Student: The target is the bacterial PsbP C-terminal domain-containing protein.
Target sequence: MIKNKIIQMGLIAMLGLGFYTAPARADWISHEGANVKLYVPDGWKQDVNGDGILVVNPQDESLMVMFWVIDGVDIKAVLDAFGPEFEKIVQDIQYQSEEPGEITINGMQAYYIQGTGQVEGEAADWEVAVIMADKPLIVVSIAQKGAFNRHEATLTKMVKSIKAAS
Starting nanobody: QVQLVESGGGLVQPGGSLRLSCVDSRSIRTVLLANWYRQAPGKERELVAALFGPDFANYADSVKGRFTISRDNAKNTVYLQMRDLKPEDTAVYYCNLYYFGRGGRSPWGQGTQVTVSS
The structures and binding effects discussed here, however plausible, are computed predictions, not measurements. Counting residues straight along the chain, the first mutant is N58R+R105N, with one edit in CDR2 and one in CDR3. What happens?

Tutor: The modelled interaction gets much weaker, so the starting design remains the baseline. There, R105 forms a salt bridge with the target's D47, hydrogen-bonds to N57 and touches K45, while N58 rests against I53 and W68. The model cannot place the mutant reliably, so its new contacts are unknown. Uncharged asparagine cannot keep the salt bridge, which may be part of the loss, but the edits are not separated.

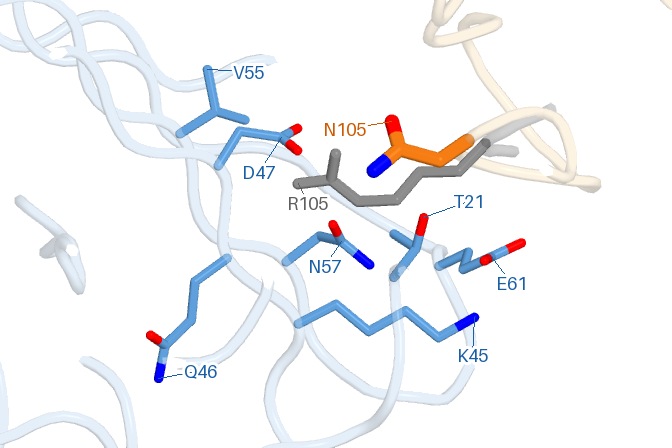
R105N laid onto the earlier design's pose, with the old side chain gray, the new one orange and target residues, including D47 and N57, blue. These views use one predicted model apiece and draw its polar contacts as dashes; the description keeps to bonds found in a majority of the models.

Student: Next is P54E+N58L, both in CDR2.

Tutor: Here the modelled interaction becomes much stronger, and both edits join the baseline. P54 only rests against the target's K88. E54 also forms a salt bridge with K88, and its backbone hydrogen-bonds to E85. L58 keeps N58's contact with W68 and trades I53 for G52. An acid facing a lysine is a plausible source of gain, though the mutant cannot say how much each edit contributes.

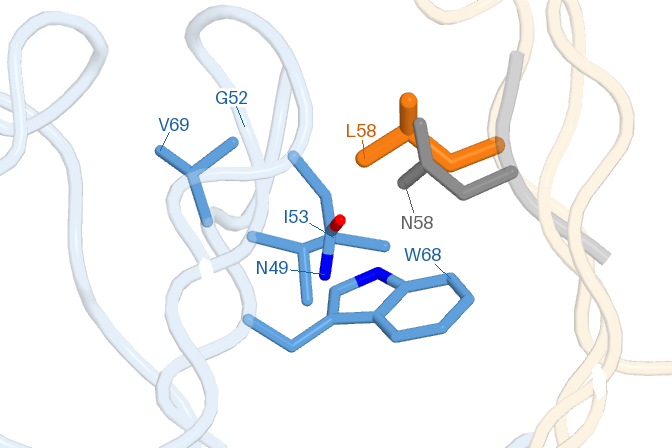
N58L beside target residues G52, I53 and W68.

Student: On that baseline, consider L33Y+L51I+R105M, in CDR1, CDR2 and CDR3.

Tutor: Much weaker, as modelled, so the baseline stays. Y33 still touches the target's M66 and gains I53 and V55, but loses W68. I51 grazes W68 just as L51 does. M105 gives up the salt bridge with D47 and lies against Y20 instead. Methionine carries no charge to pair with D47, a likely cost, though the change at position 33 may matter too.

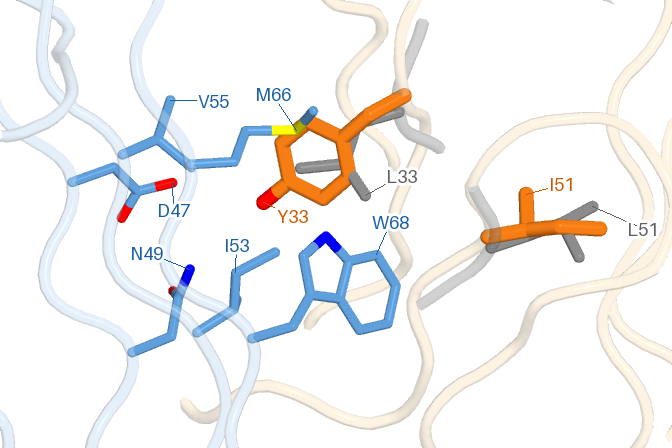
L33Y and L51I near target residues I53, V55, M66 and W68.

Student: What about L33T in CDR1 with G104K+R105K in CDR3?

Tutor: The modelled interaction again gets much weaker, and the baseline is unchanged. T33 keeps M66 but loses W68. K104 settles against the target's E61, which G104 only grazes, and K105 retains the salt bridge with D47. Keeping that charge pair is evidently not enough here. Threonine is smaller and more polar than leucine, so it probably covers this hydrophobic patch less well.

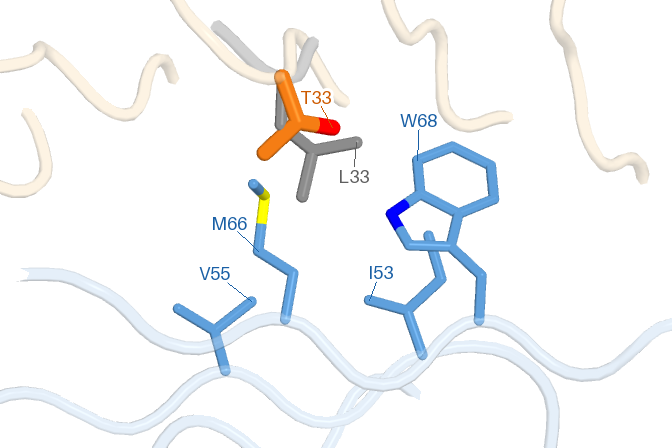
L33T near target residues V55, M66 and W68.

Student: Now F52L+F56Y in CDR2, plus R102M in CDR3.

Tutor: This mutant's modelled interaction is much weaker, so nothing carries forward. In the baseline, F52 sits among the target's M66, W68, F82, E85, F86, I89 and V140, and F56 among W68, V78, A81, F82, E85 and I138. R102 makes only slight contact with E61 and Q144. The mutant has no dependable placement. Disturbing two phenylalanines in largely hydrophobic surroundings is a reasonable suspect, but the edits are not told apart.

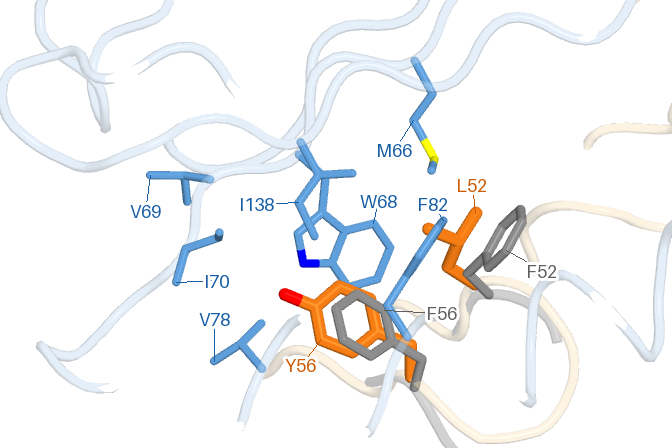
F52L and F56Y laid onto the earlier design's pose, near target residues M66, W68, F82 and I138.

Student: Try F52V in CDR2 with G104A in CDR3.

Tutor: The prediction is much weaker, and the baseline holds. V52 keeps W68 and F82 but loses M66, E85, F86, I89 and V140. A104 does gain contact with the target's E61, including a backbone hydrogen bond. The whole pose shifts, and L33 and A50 both lose W68. Valine's smaller side chain likely fills less of the space that F52 occupies.

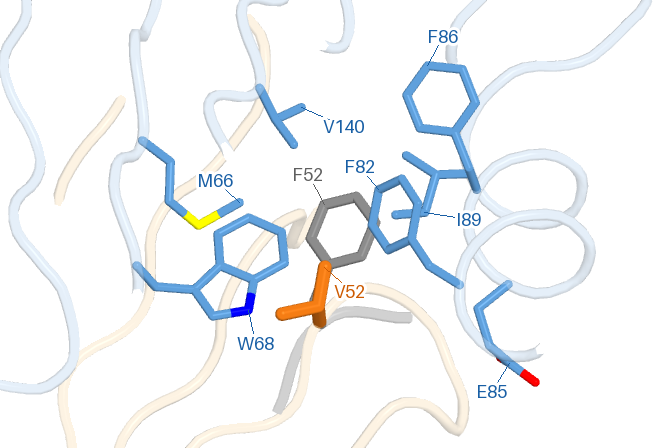
F52V near target residues W68, F82, F86 and I89.

Student: How about D55R+L58E, both in CDR2?

Tutor: The modelled interaction stays about the same, so the baseline is kept. R55 loses D55's salt bridge with the target's K88, but it also removes an acid from beside E85, and the backbone hydrogen bond to E85 survives. E58 still touches G52 and W68, as L58 does. The lost attraction and the relieved repulsion may roughly cancel.

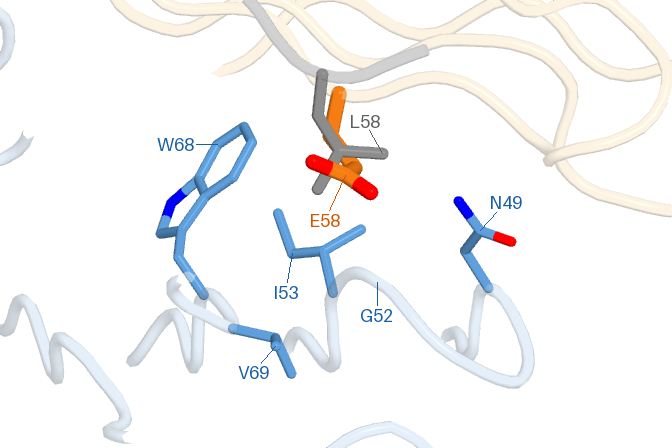
L58E beside target residues G52, I53 and W68.

Student: Next, I28R in CDR1 with Y98R+G101L in CDR3.

Tutor: Stronger, according to the model, so all three edits enter the baseline. R28, like I28, has no steady contact with the target. Y98 hydrogen-bonds to D47 and touches V55 and M64; R98 instead forms a salt bridge with D47 and hydrogen-bonds to N57. G101 barely grazes the target, whereas L101 reaches S62, L63, M64 and Q144. Opposite charges at D47 and added contact from L101 could both help, but they are not tested apart.

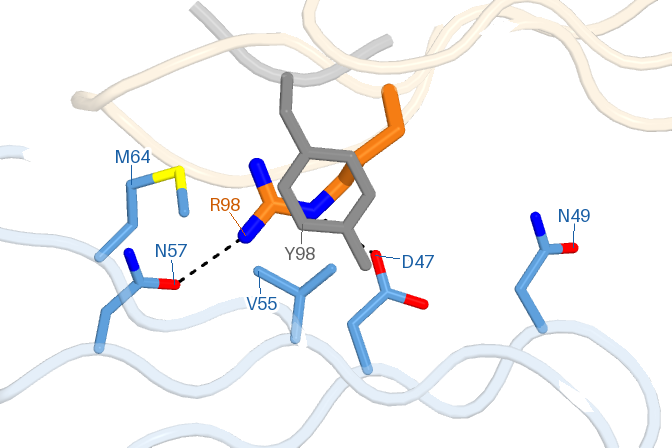
Y98R near target residues D47, V55, N57 and M64.

Student: With those in place, what does F56H+A57R do in CDR2?

Tutor: It leaves the modelled interaction much weaker, and the baseline stands. F56 touches the target's W68, A81, F82, E85 and I138, while A57 only grazes W68. The mutant's pose is too uncertain to show what replaces them. Histidine is more polar than phenylalanine, so it probably suits these mostly hydrophobic neighbors less well, though A57R may also contribute.

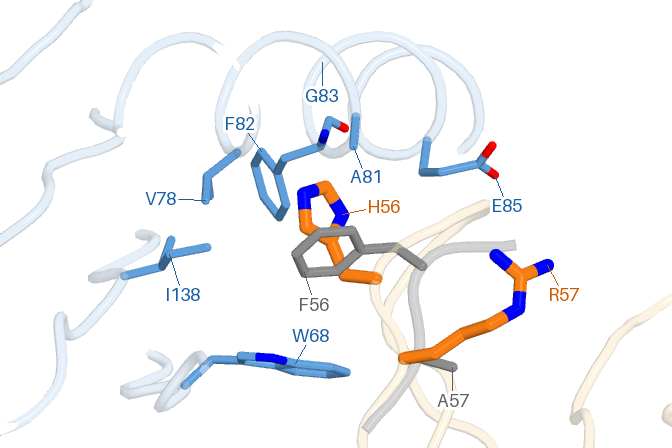
F56H and A57R laid onto the earlier design's pose, near target residues W68, A81, F82 and I138.

Student: And A50G+G53Y in CDR2 with L101I in CDR3?

Tutor: Weaker in the prediction, though not drastically, so the baseline remains. Y53 gains contact with the target's E85, K88 and I89. I101 keeps S62 and Q144 but exchanges L63 and M64 for I142 and A143. G50 still grazes I53 and W68, and L32 loses V55 and M66. With gains and losses this mixed, the contacts do not clearly explain the result.

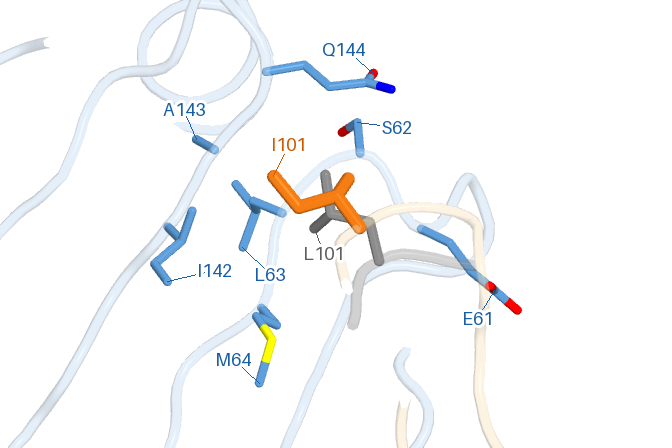
L101I near target residues S62, L63, M64 and I142.

Student: Consider N35D in CDR1 with L101R+R102S in CDR3.

Tutor: The modelled interaction gets weaker, and the edits are dropped. D35 loses N35's hydrogen bond to the target's N49 and sits near D47, another acid. R101 gains a salt bridge with E122 but leaves S62, L63, M64 and Q144. S102 hydrogen-bonds to E61, which R102 only grazes. Repulsion between D35 and D47 may contribute, but the three edits act together.

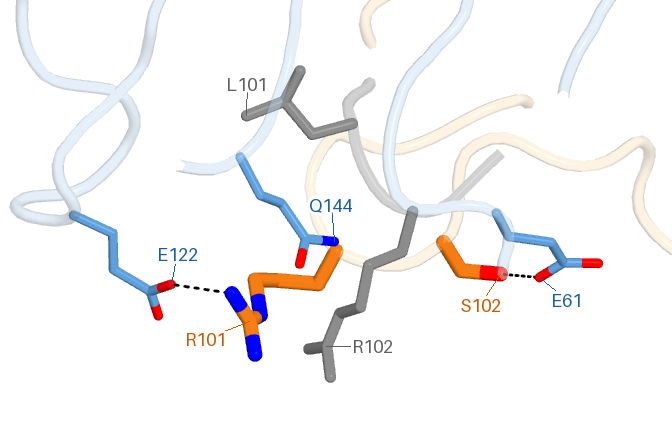
L101R and R102S, with the old binder laid onto the new pose, near target residues E61, E122 and Q144.

Student: What of F52Y in CDR2 plus R98S in CDR3?

Tutor: Much weaker, the model says, so the baseline stays put. The binder adopts a different pose. Y52 lies against the target's M132 and P136, far from F52's usual partners, and S98 hydrogen-bonds to K76 and D80. Serine has no charge with which to keep R98's salt bridge to D47, a possible reason the original arrangement is lost. F52Y could be equally responsible.

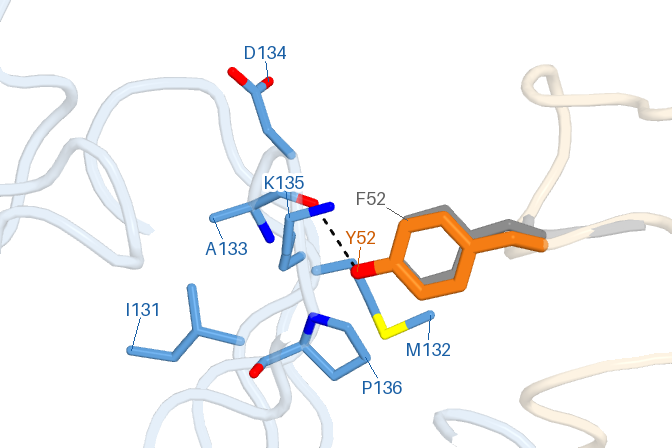
F52Y, with the old binder laid onto the new pose, near target residues M132 and P136.

Student: Now E54I+L58P, back in CDR2.

Tutor: The modelled interaction gets much weaker, and the baseline is retained. E54 has a salt bridge with the target's K88 and a backbone hydrogen bond to E85; L58 rests on G52, I53 and W68. The mutant's placement is unreliable, so its contacts cannot be compared. Isoleucine has no charge to pair with K88, which may matter, but L58P changes the same loop.

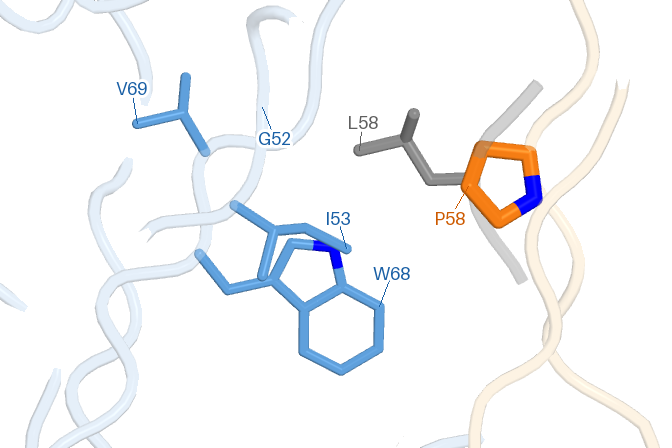
L58P near target residues G52, I53 and W68.

Student: Next, L32F+L33F in CDR1 with F100Y in CDR3.

Tutor: The interaction is modelled as stronger, and all three edits move into the baseline. F32 keeps M64 and M66, loses V55, and gains the target's I89, V140 and I142. F33 keeps M66 and W68 while adding N49, I53 and V55. Y100 keeps V119 and I142 but loses M64. The larger aromatic rings in CDR1 probably cover more hydrophobic surface, though the share due to each edit is unknown.

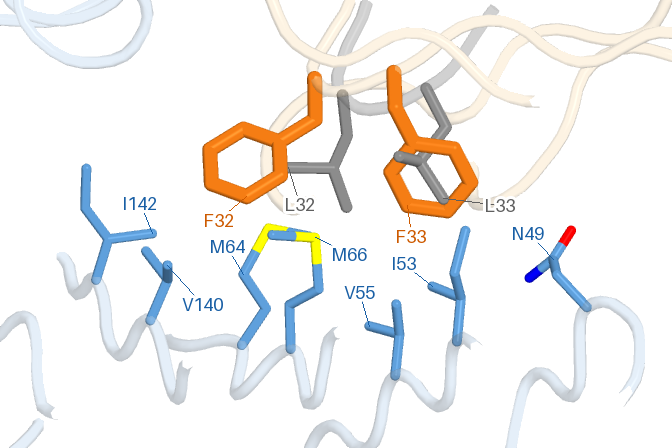
L33F and L32F near target residues I53, V55, M66 and I142.

Student: From there, F32H in CDR1 with L51F in CDR2?

Tutor: Much weaker by prediction, so the baseline does not move. F32 touches M64, M66, I89, V140 and I142, all hydrophobic target residues, while L51 only grazes W68. The model gives no trustworthy placement for the mutant. Polar histidine is probably a poorer match for F32's surroundings, but L51F is not ruled out as a cause.

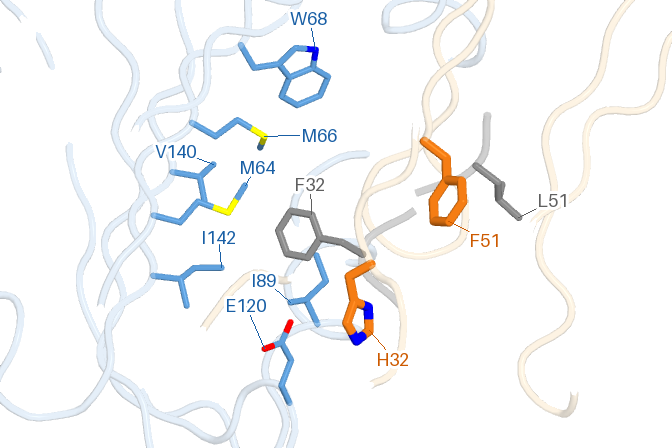
F32H and L51F near target residues M64, M66, W68 and I142.

Student: And V31I in CDR1 with L101F+R105Y in CDR3?

Tutor: This makes the modelled interaction much weaker; the baseline stays. I31 grazes the target's I89, just as V31 does. F101 keeps S62 and Q144 but swaps L63 and M64 for V119, I142 and A143. Y105 still touches D47 and hydrogen-bonds to N49, yet the salt bridge is gone, and R98 loses its own with D47. Less charge pairing at D47 is a likely factor.

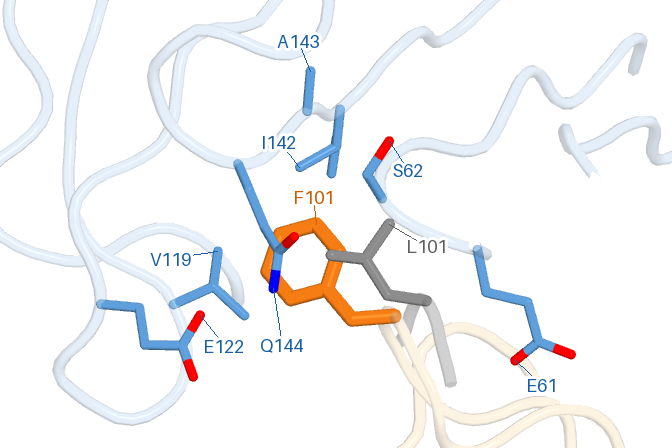
L101F near target residues S62, V119, I142 and Q144.

Student: What about F52L in CDR2 with G103F in CDR3?

Tutor: Its modelled interaction is much weaker, and the baseline is kept. F52 touches the target's M66, W68, F82, E85, F86 and I89; G103 only grazes E61. The mutant cannot be placed with confidence. Leucine is smaller and lacks an aromatic ring, so it may fill F52's site poorly, although G103F could also disturb the fit.

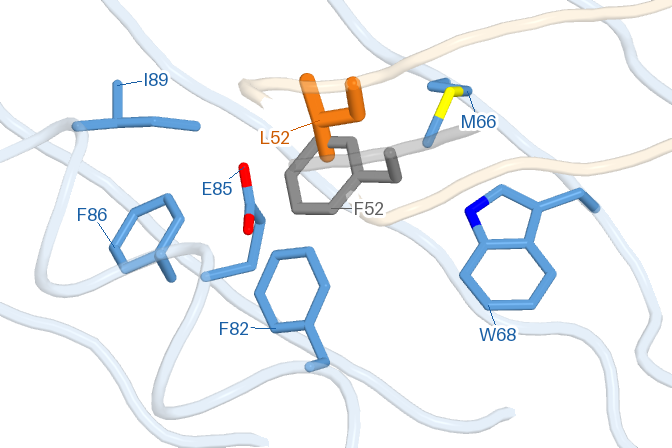
F52L near target residues M66, W68, F82 and F86.

Student: Which design is best overall?

Tutor: The L32F+L33F+F100Y mutant, which also carries P54E+N58L and I28R+Y98R+G101L. Its modelled interaction is much stronger than the starting design's.
Final design: QVQLVESGGGLVQPGGSLRLSCVDSRSRRTVFFANWYRQAPGKERELVAALFGEDFALYADSVKGRFTISRDNAKNTVYLQMRDLKPEDTAVYYCNLRYYLRGGRSPWGQGTQVTVSS

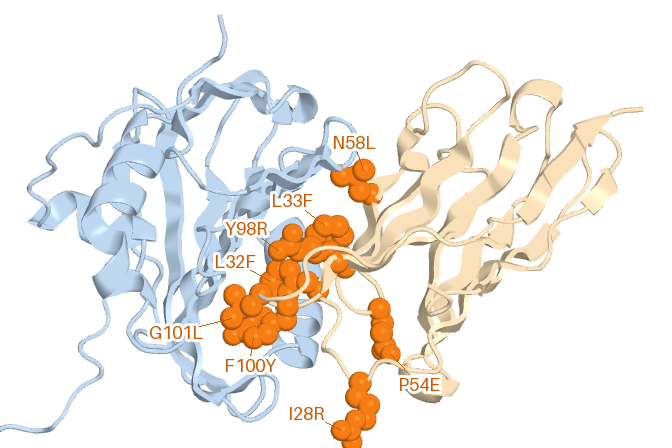
The whole final complex, with the target pale blue, the binder pale orange and the side chains that differ from the start shown as orange spheres.

Student: So what does this target want from a binder?

Tutor: The predictions favor a hydrophobic, largely aromatic core. F52 and F56 sit around the target's W68 and F82, and every mutant that changes either one is modelled as much weaker, even with tyrosine there. F32 and F33 extend that core over M64, M66 and I142. Threonine or tyrosine at 33, or histidine at 32, appears only in mutants with much weaker predictions.

Around the core, charge matters. The predictions favor arginine at 98 and 105, facing D47. At 105, even lysine, which keeps the salt bridge, comes in a much weaker mutant. Glutamate at 54 suits K88, while position 55 seems tolerant, since D55R+L58E changes little. Position 58 accepts leucine or glutamate, but arginine and proline appear only in losing combinations. At 101, leucine is favored over isoleucine, arginine and phenylalanine.

The things to avoid are shrinking or adding polarity to the core, removing positive charge near D47, and placing an acid at 35 close to it. Most of these edits were tried together, so each lesson about a single position remains tentative.